# Side-chain substitutions in a minibinder against a bacteriophage protein

The target was a bacteriophage protein from Enterobacterales.

Target sequence: MAVEHTCFLELAKHSLTLNGEMWTRNAISRAYYGMYHSALRITNNLVPSFTEDGEKLKGGVHMRVYTVFCSGEAAAVNNVDVNTVKKIGVKLKMTHAQRINSDYKLERKVNRITAISAIQDAEEVDTIVNQLLKVGDDSLTA

Starting binder sequence: SQEALLAEFEVFANELVSVLIAQGGRLTRAQVDDFKARYRAFMRRFDPGYKSMTIDAVRRVLEYQERLLAQ

Backbone model:
Amino acid sequence: MAVEHTCFLELAKHSLTLNGEMWTRNAISRAYYGMYHSALRITNNLVPSFTEDGEKLKGGVHMRVYTVFCSGEAAAVNNVDVNTVKKIGVKLKMTHAQRINSDYKLERKVNRITAISAIQDAEEVDTIVNQLLKVGDDSLTA
Amino acid sequence: SQEALLAEFEVFANELVSVLIAQGGRLTRAQVDDFKARYRAFMRRFDPGYKSMTIDAVRRVLEYQERLLAQ
């Protein structure tokens, strides 16, 4: 493993110590990727191609990931709590939209408090995923 | 005006950001209580149902800080 997903969170936090809206935008973008890679561990670091029912998922990589989290079906991969996975999905979808805004909508102002909120959401997701996988590991030891 | 009040609120939001950066992302109990009281004072001045991404972000930040203190 060349880098851990937590390195994205470290970069996001460092970016906020620098002055300028481009650093704020970078912080949001990196917080999203920290969240994304943390959450992807729920599906064994694999981007899904199909729903549980066998239907092909629409959209690109990011949409496919938050879609299976929001539906809760991602929980089946590691047999974790469905409702917690759905809550992660909501954060993934919201923060992905913030990343799109930060990376592509150059005409829009981005407030630094929004970057703080994105980092906190990413940290919270990381904590939740660590808890989910720890509990699942304990169950498998029976 | 609500727009002028939002500009004033954005100054408050930037103060919160600066404190969080200086303290490694954590507020003390006294700071959380102070920021929450000031947040509530602003909400009494905004029209009911007035929405802003900045207002929502500040609220979520302070709620997260409460959860950290509860640990």

All structures and outcomes below were computed by a model, and none was tested in the laboratory.

## 1. Y64N

The substitution Y64N left predicted binding about level with the starting design, which remained the template, the best design so far and the basis for the next. On binder helix 3, Tyr64 had rested against target Gln120 and Glu124. Asparagine gave up Glu124 but hydrogen-bonded to Gln120. Elsewhere the binder gained contacts with target Asn111 and lost one with target Leu16, so gains and losses may have balanced.

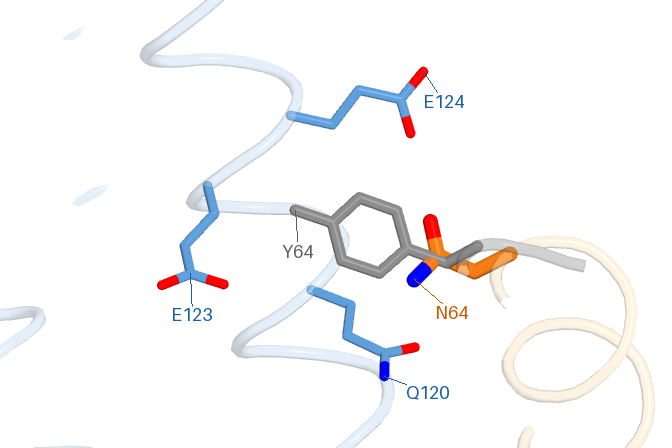
Y64N beside target Gln120, Glu123 and Glu124, with the old side chain in gray, the new one in orange and target residues in blue. Each close-up shows one of several predicted models, with close polar atoms joined by dashes; some don't hold up in repeat predictions, and the text doesn't count them.

## 2. Y64L

Y64L made no appreciable difference in silico, and the template stood. Leucine touched target Gln120 but not Glu124. The binder gained hydrogen bonds to target Asn111, while its Val61 lost some packing. Together with design 1, this suggested that position 64 did not require an aromatic ring.

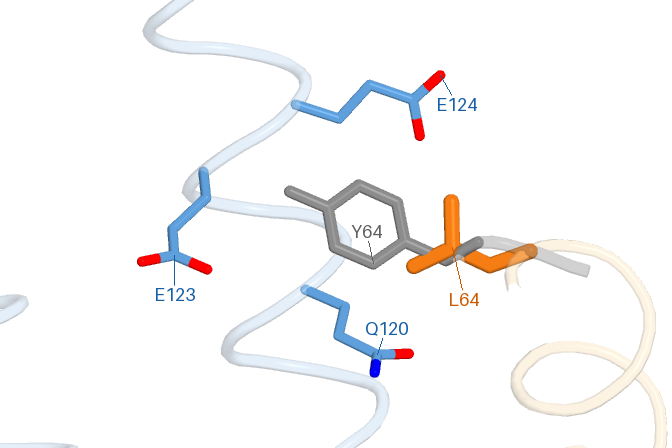
Y64L with target Gln120, Glu123 and Glu124.

## 3. A57W and Y64T

The pair A57W and Y64T was strongly disfavored by the calculation and was dropped. Binder Ala57, on helix 3, had sat against target Ile113, and Tyr64 against target Gln120 and Glu124. The new design could not be placed reliably. Tryptophan may have overfilled a space suited to a methyl group, although neither substitution was tested alone.

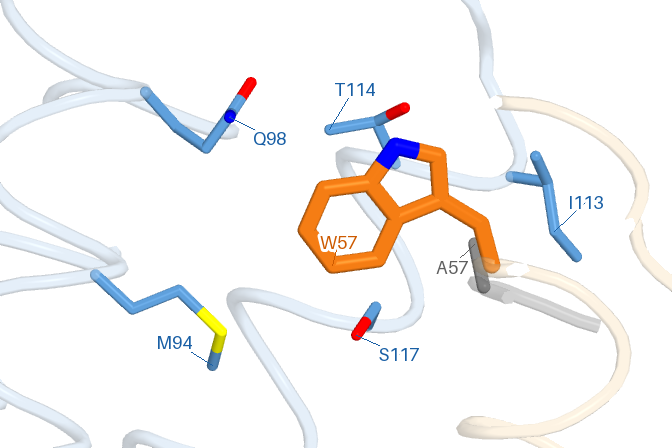
A57W among target Met94, Gln98, Ile113, Thr114 and Ser117.

## 4. T54L and R60V

With T54L and R60V, both on helix 3, the design underperformed badly in silico and was set aside. Binder Leu54 settled against target Asn111, which threonine had only grazed. Val60 touched target Ser117 but lacked arginine's hydrogen bond to it and its reach to target Met94. Binder Ala13 and Ile21 also lost their packing. Removing a long polar side chain was a plausible cost, but the two effects could not be separated.

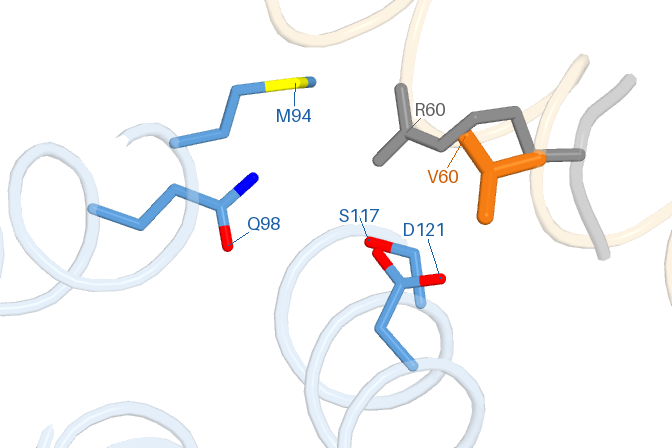
R60V with target Met94, Gln98, Ser117 and Asp121.

## 5. V61M

V61M was predicted to diminish binding, so the template kept valine. On helix 3, binder Val61 had nestled among target Ile113, Ile116, Ser117 and Gln120. Methionine retained only the isoleucines, and new contacts elsewhere did not compensate. A compact, branched side chain probably fitted this stretch of target helix better than a long, flexible one.

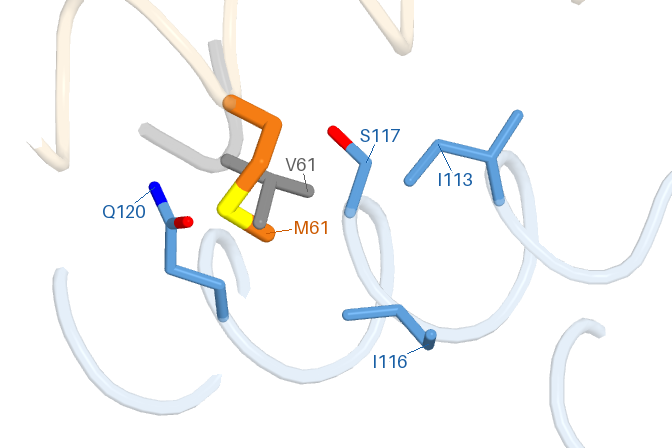
V61M with target Ile113, Ile116, Ser117 and Gln120.

## 6. Q23N

The calculation was essentially indifferent to Q23N, which was not adopted. Neither glutamine nor asparagine at this helix 1 position made a lasting contact with the target, so shortening the side chain presumably left the interface undisturbed.

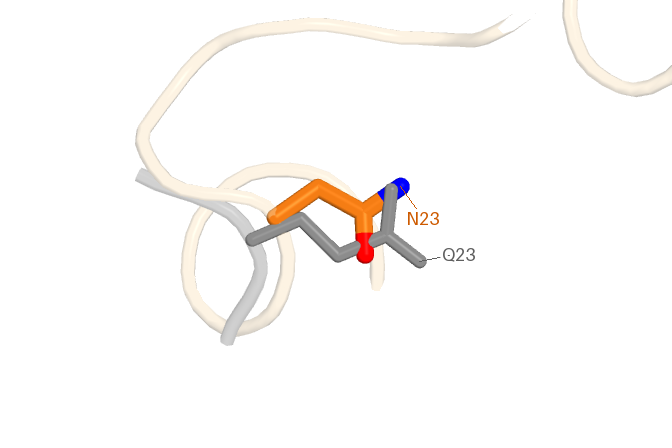
Q23N, with no target residue near enough to be drawn.

## 7. N14Y

The N14Y design underperformed the template in silico and was discarded. Binder Asn14, on helix 1, had brushed target Asn111, whereas tyrosine brushed target Arg112. The neighboring binder Ala13 lost its contact with target Ile113. The ring therefore seemed to disturb nearby packing while offering little of its own.

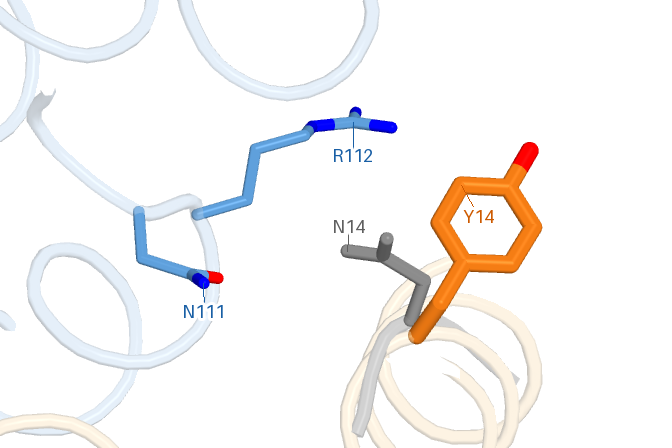
N14Y near target Asn111 and Arg112.

## 8. A57L and R60W

Together, A57L and R60W were predicted to diminish binding sharply, and neither was kept. In the template, binder Ala57 met target Ile113, and Arg60 engaged target Met94 and Ser117. The modelled arrangement of the new design was too uncertain for its contacts to be read. Crowding from added bulk on successive turns of helix 3 was one possible cause.

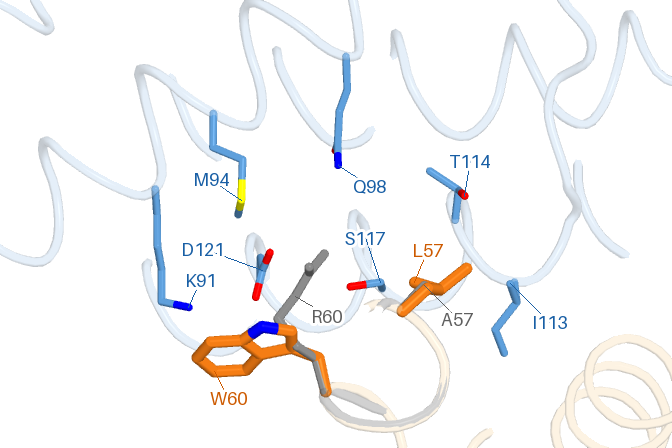
R60W and A57L, overlaid on the template's pose, with target Lys91, Met94, Gln98, Ile113, Thr114, Ser117 and Asp121.

## 9. L16P

L16P outperformed the starting design in silico and gave a new template. Binder Leu16, on helix 1, had leaned on target Ile113, which proline scarcely reached. The contacts did not explain the gain. Proline lacks a backbone amide hydrogen and usually strains a helix, so this result made a poor basis for a general rule.

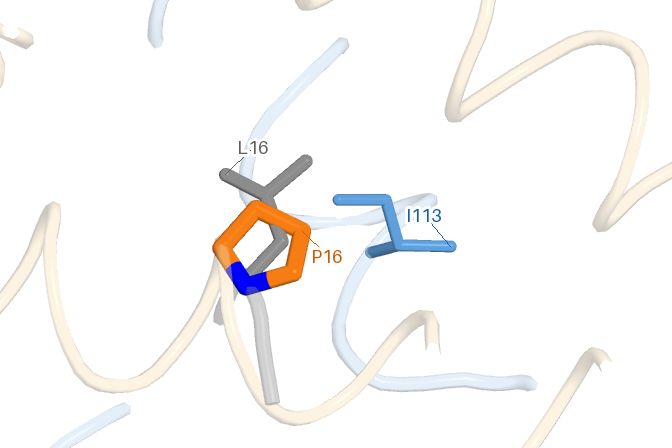
Binder L16P beside target Ile113.

## 10. V17D

The calculation heavily disfavored V17D, and the L16P template stood. Binder Val17, on helix 1, had lain against target Arg112, Ile113 and Ile116. With aspartate, no dependable placement emerged. Although the nearby arginine offered an opposite charge, stripping water from a carboxylate to bury it beside isoleucines probably cost more than any salt bridge could repay.

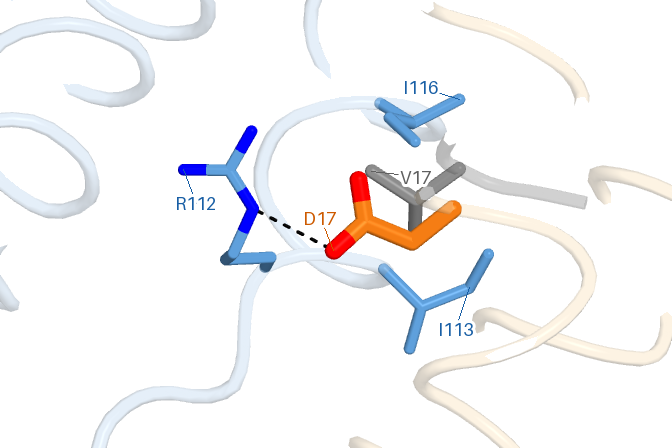
V17D with target Arg112, Ile113 and Ile116.

## 11. R60N and V61L

Combining R60N with V61L produced a design that greatly underperformed in silico and went no further. In this template, binder Arg60 formed a salt bridge with target Asp121 besides contacting Met94 and Ser117, while binder Val61 sat among target Ile113, Ile116, Ser117 and Gln120. The altered binder had no trustworthy position. Asparagine was probably too short to replace arginine, and leucine may have fitted poorly, but their shares were unknown.

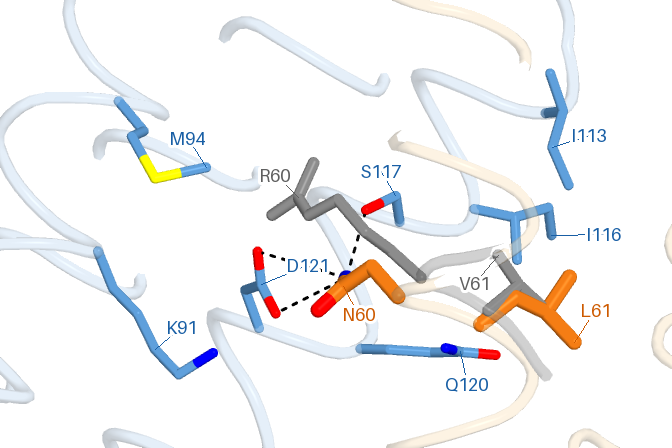
V61L and R60N with target Lys91, Met94, Ile113, Ile116, Ser117, Gln120 and Asp121.

## 12. A57S

A57S was predicted to boost binding and joined L16P in the template. Serine preserved alanine's contact with target Ile113 and also reached target Thr114, forming a hydrogen bond. Binder Pro16 and Thr54 now rested against target Ile113 and Asn111, respectively. The hydroxyl apparently supplied a polar partner with little extra volume, unlike the large residues in designs 3 and 8.

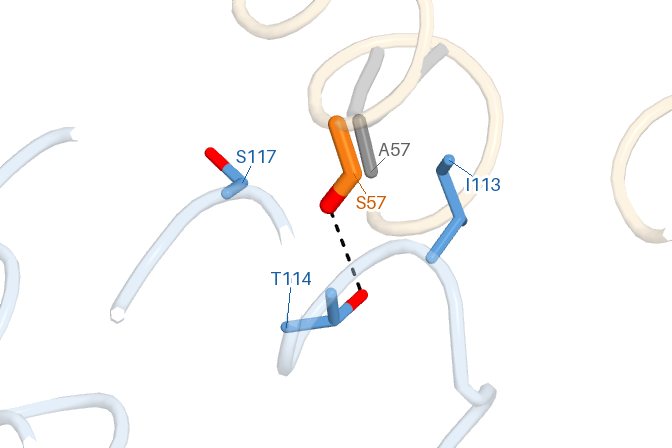
A57S with target Ile113, Thr114 and Ser117.

## 13. P16F and Y64N

P16F with Y64N was disfavored by the calculation, leaving the template unchanged. Phenylalanine touched target Ile113, as proline had, and binder Asn64 again traded target Glu124 for a hydrogen bond to Gln120. Binder Ala13 and Ile21 lost packing, though Asn14 and Met53 gained contacts. Because Y64N alone had been neutral, suspicion fell on P16F, but that comparison came from an earlier template.

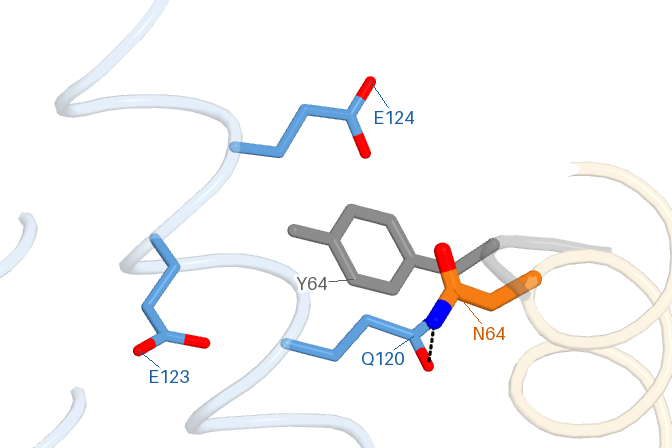
Y64N near target Gln120, Glu123 and Glu124.

## 14. P16L

Restoring leucine through P16L was predicted to diminish binding, so proline stayed. Both residues contacted target Ile113. Binder Met53 gained target Thr114, while binder Ile21 parted from target Leu16. These shifts gave no clear explanation, but the preference for proline held with Ser57 present. It may have reflected the shape of helix 1 more than side-chain contact.

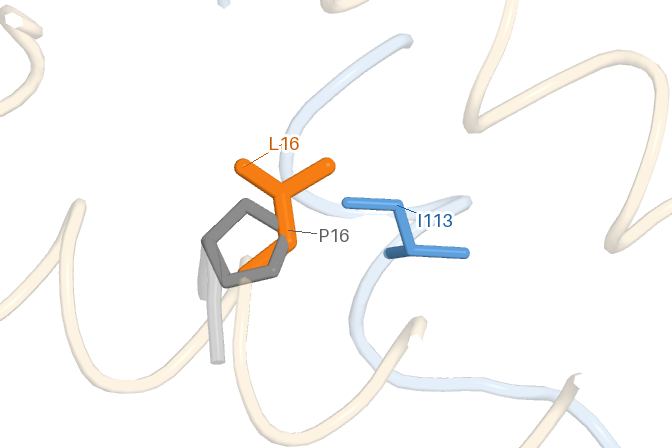
Binder P16L beside target Ile113.

## 15. E10R and Y64I

The design carrying E10R and Y64I underperformed by a wide margin in silico and was rejected. Binder Glu10, on helix 1, had formed a salt bridge with target Lys109, and Tyr64 had lain along target Gln120 and Glu124. The new complex was too uncertain to interpret. Reversing the charge could have turned attraction to the lysine into repulsion, though a contribution from Y64I could not be excluded.

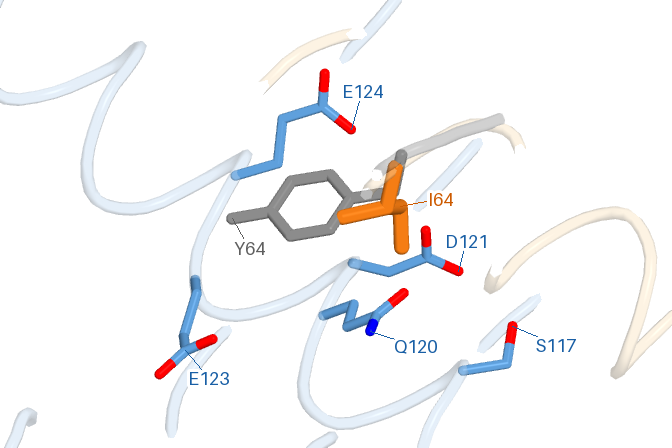
Y64I, overlaid on the template's pose, with target Ser117, Gln120, Asp121, Glu123 and Glu124.

## 16. V17A and Y50R

V17A and Y50R were jointly favored by the calculation, and both entered the template. Binder Ala17 kept target Arg112 and Ile113 but no longer reached Ile116. Position 50, in a binder loop, made no persistent target contact before or after.

Elsewhere, binder Glu10 gained a backbone hydrogen bond to target Asn111, Ser18 a hydrogen bond to target Arg112, and Met53 a contact with target Thr114. The smaller alanine may have let helix 1 settle differently, but an indirect effect of Arg50 remained possible.

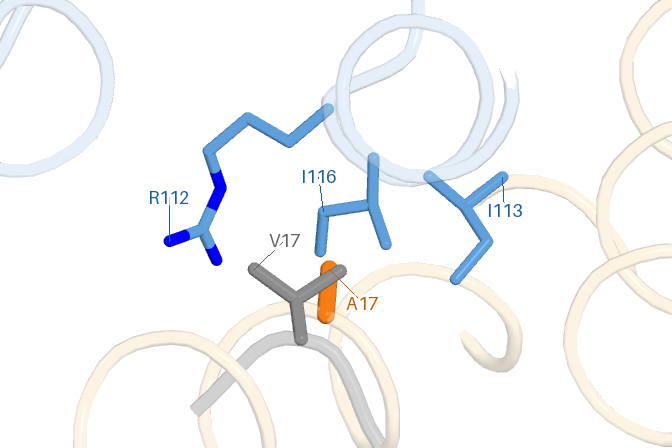
V17A with target Arg112, Ile113 and Ile116.

## 17. M53H and Y64L

Introducing M53H and Y64L was predicted to diminish binding, and neither was carried forward. Binder Met53, on helix 3, had fitted against target Gln98 and Thr114, which histidine only skimmed. Leu64 kept target Gln120 but lost Glu124. Since Y64L had been neutral on the starting design, the loss of methionine's flexible reach was the likelier, though unproven, cause.

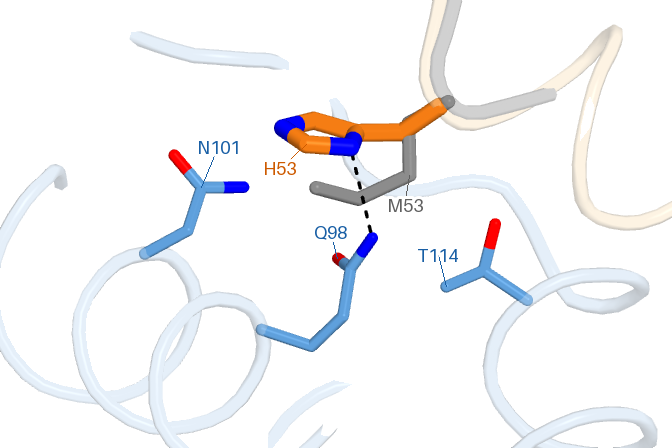
M53H with target Gln98, Asn101 and Thr114.

## 18. I21F

I21F underperformed the template in silico and was not retained. Binder Ile21, on helix 1, had contacted target Leu16 and Arg112, whereas phenylalanine met target Thr17 instead. Binder Ser18 lost its hydrogen bond to target Arg112, and Val61 lost target Ile116 and Gln120. The larger ring seemed to unsettle contacts on both interface helices.

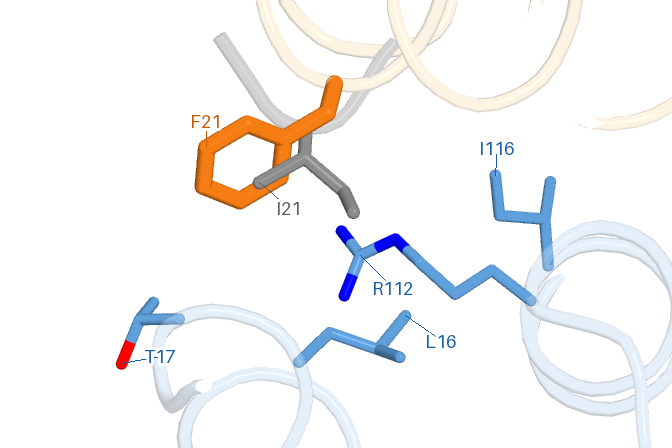
I21F with target Leu16, Thr17, Arg112 and Ile116.

## The resulting binder and the target's preferences

Design 16 was the best overall. It carried L16P, V17A, Y50R and A57S, far outperformed the starting design in silico, and had a confidently predicted interface.

Final binder sequence: SQEALLAEFEVFANEPASVLIAQGGRLTRAQVDDFKARYRAFMRRFDPGRKSMTIDSVRRVLEYQERLLAQ

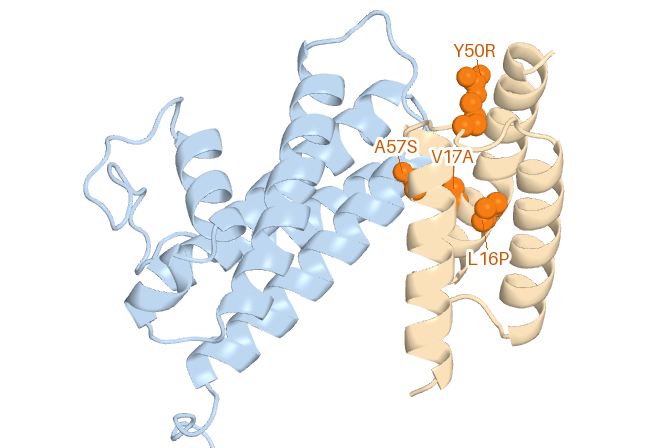
The final complex, with the target in pale blue, the binder in pale orange and side chains that differ from the start as orange spheres.

The predictions favored compact side chains around target Ile113 and Ile116. Binder Ala13, Pro16, Ala17, Leu20, Val58 and Val61 covered this hydrophobic patch, with Ile21 beside it against target Leu16 and Arg112. Proline was preferred to leucine at binder position 16 for unclear reasons, and position 57 did best with a small hydroxyl that could hydrogen-bond to target Thr114.

Around that core, the favored design used long or polar side chains. Binder Arg60 reached target Met94, Ser117 and Asp121, Met53 lay against target Gln98 and Thr114, and Arg67 paired with target Glu124. Binder Glu10 and Ser18 hydrogen-bonded to target Asn111 and Arg112, respectively. Binder position 64 tolerated asparagine or leucine as single substitutions.

The calculations disfavored a negative charge at binder position 17 and the larger residues tried at 14, 21 and 61. Paired substitutions also argued, less directly, against bulk at 57, a positive charge at 10, and replacing Met53 or Arg60.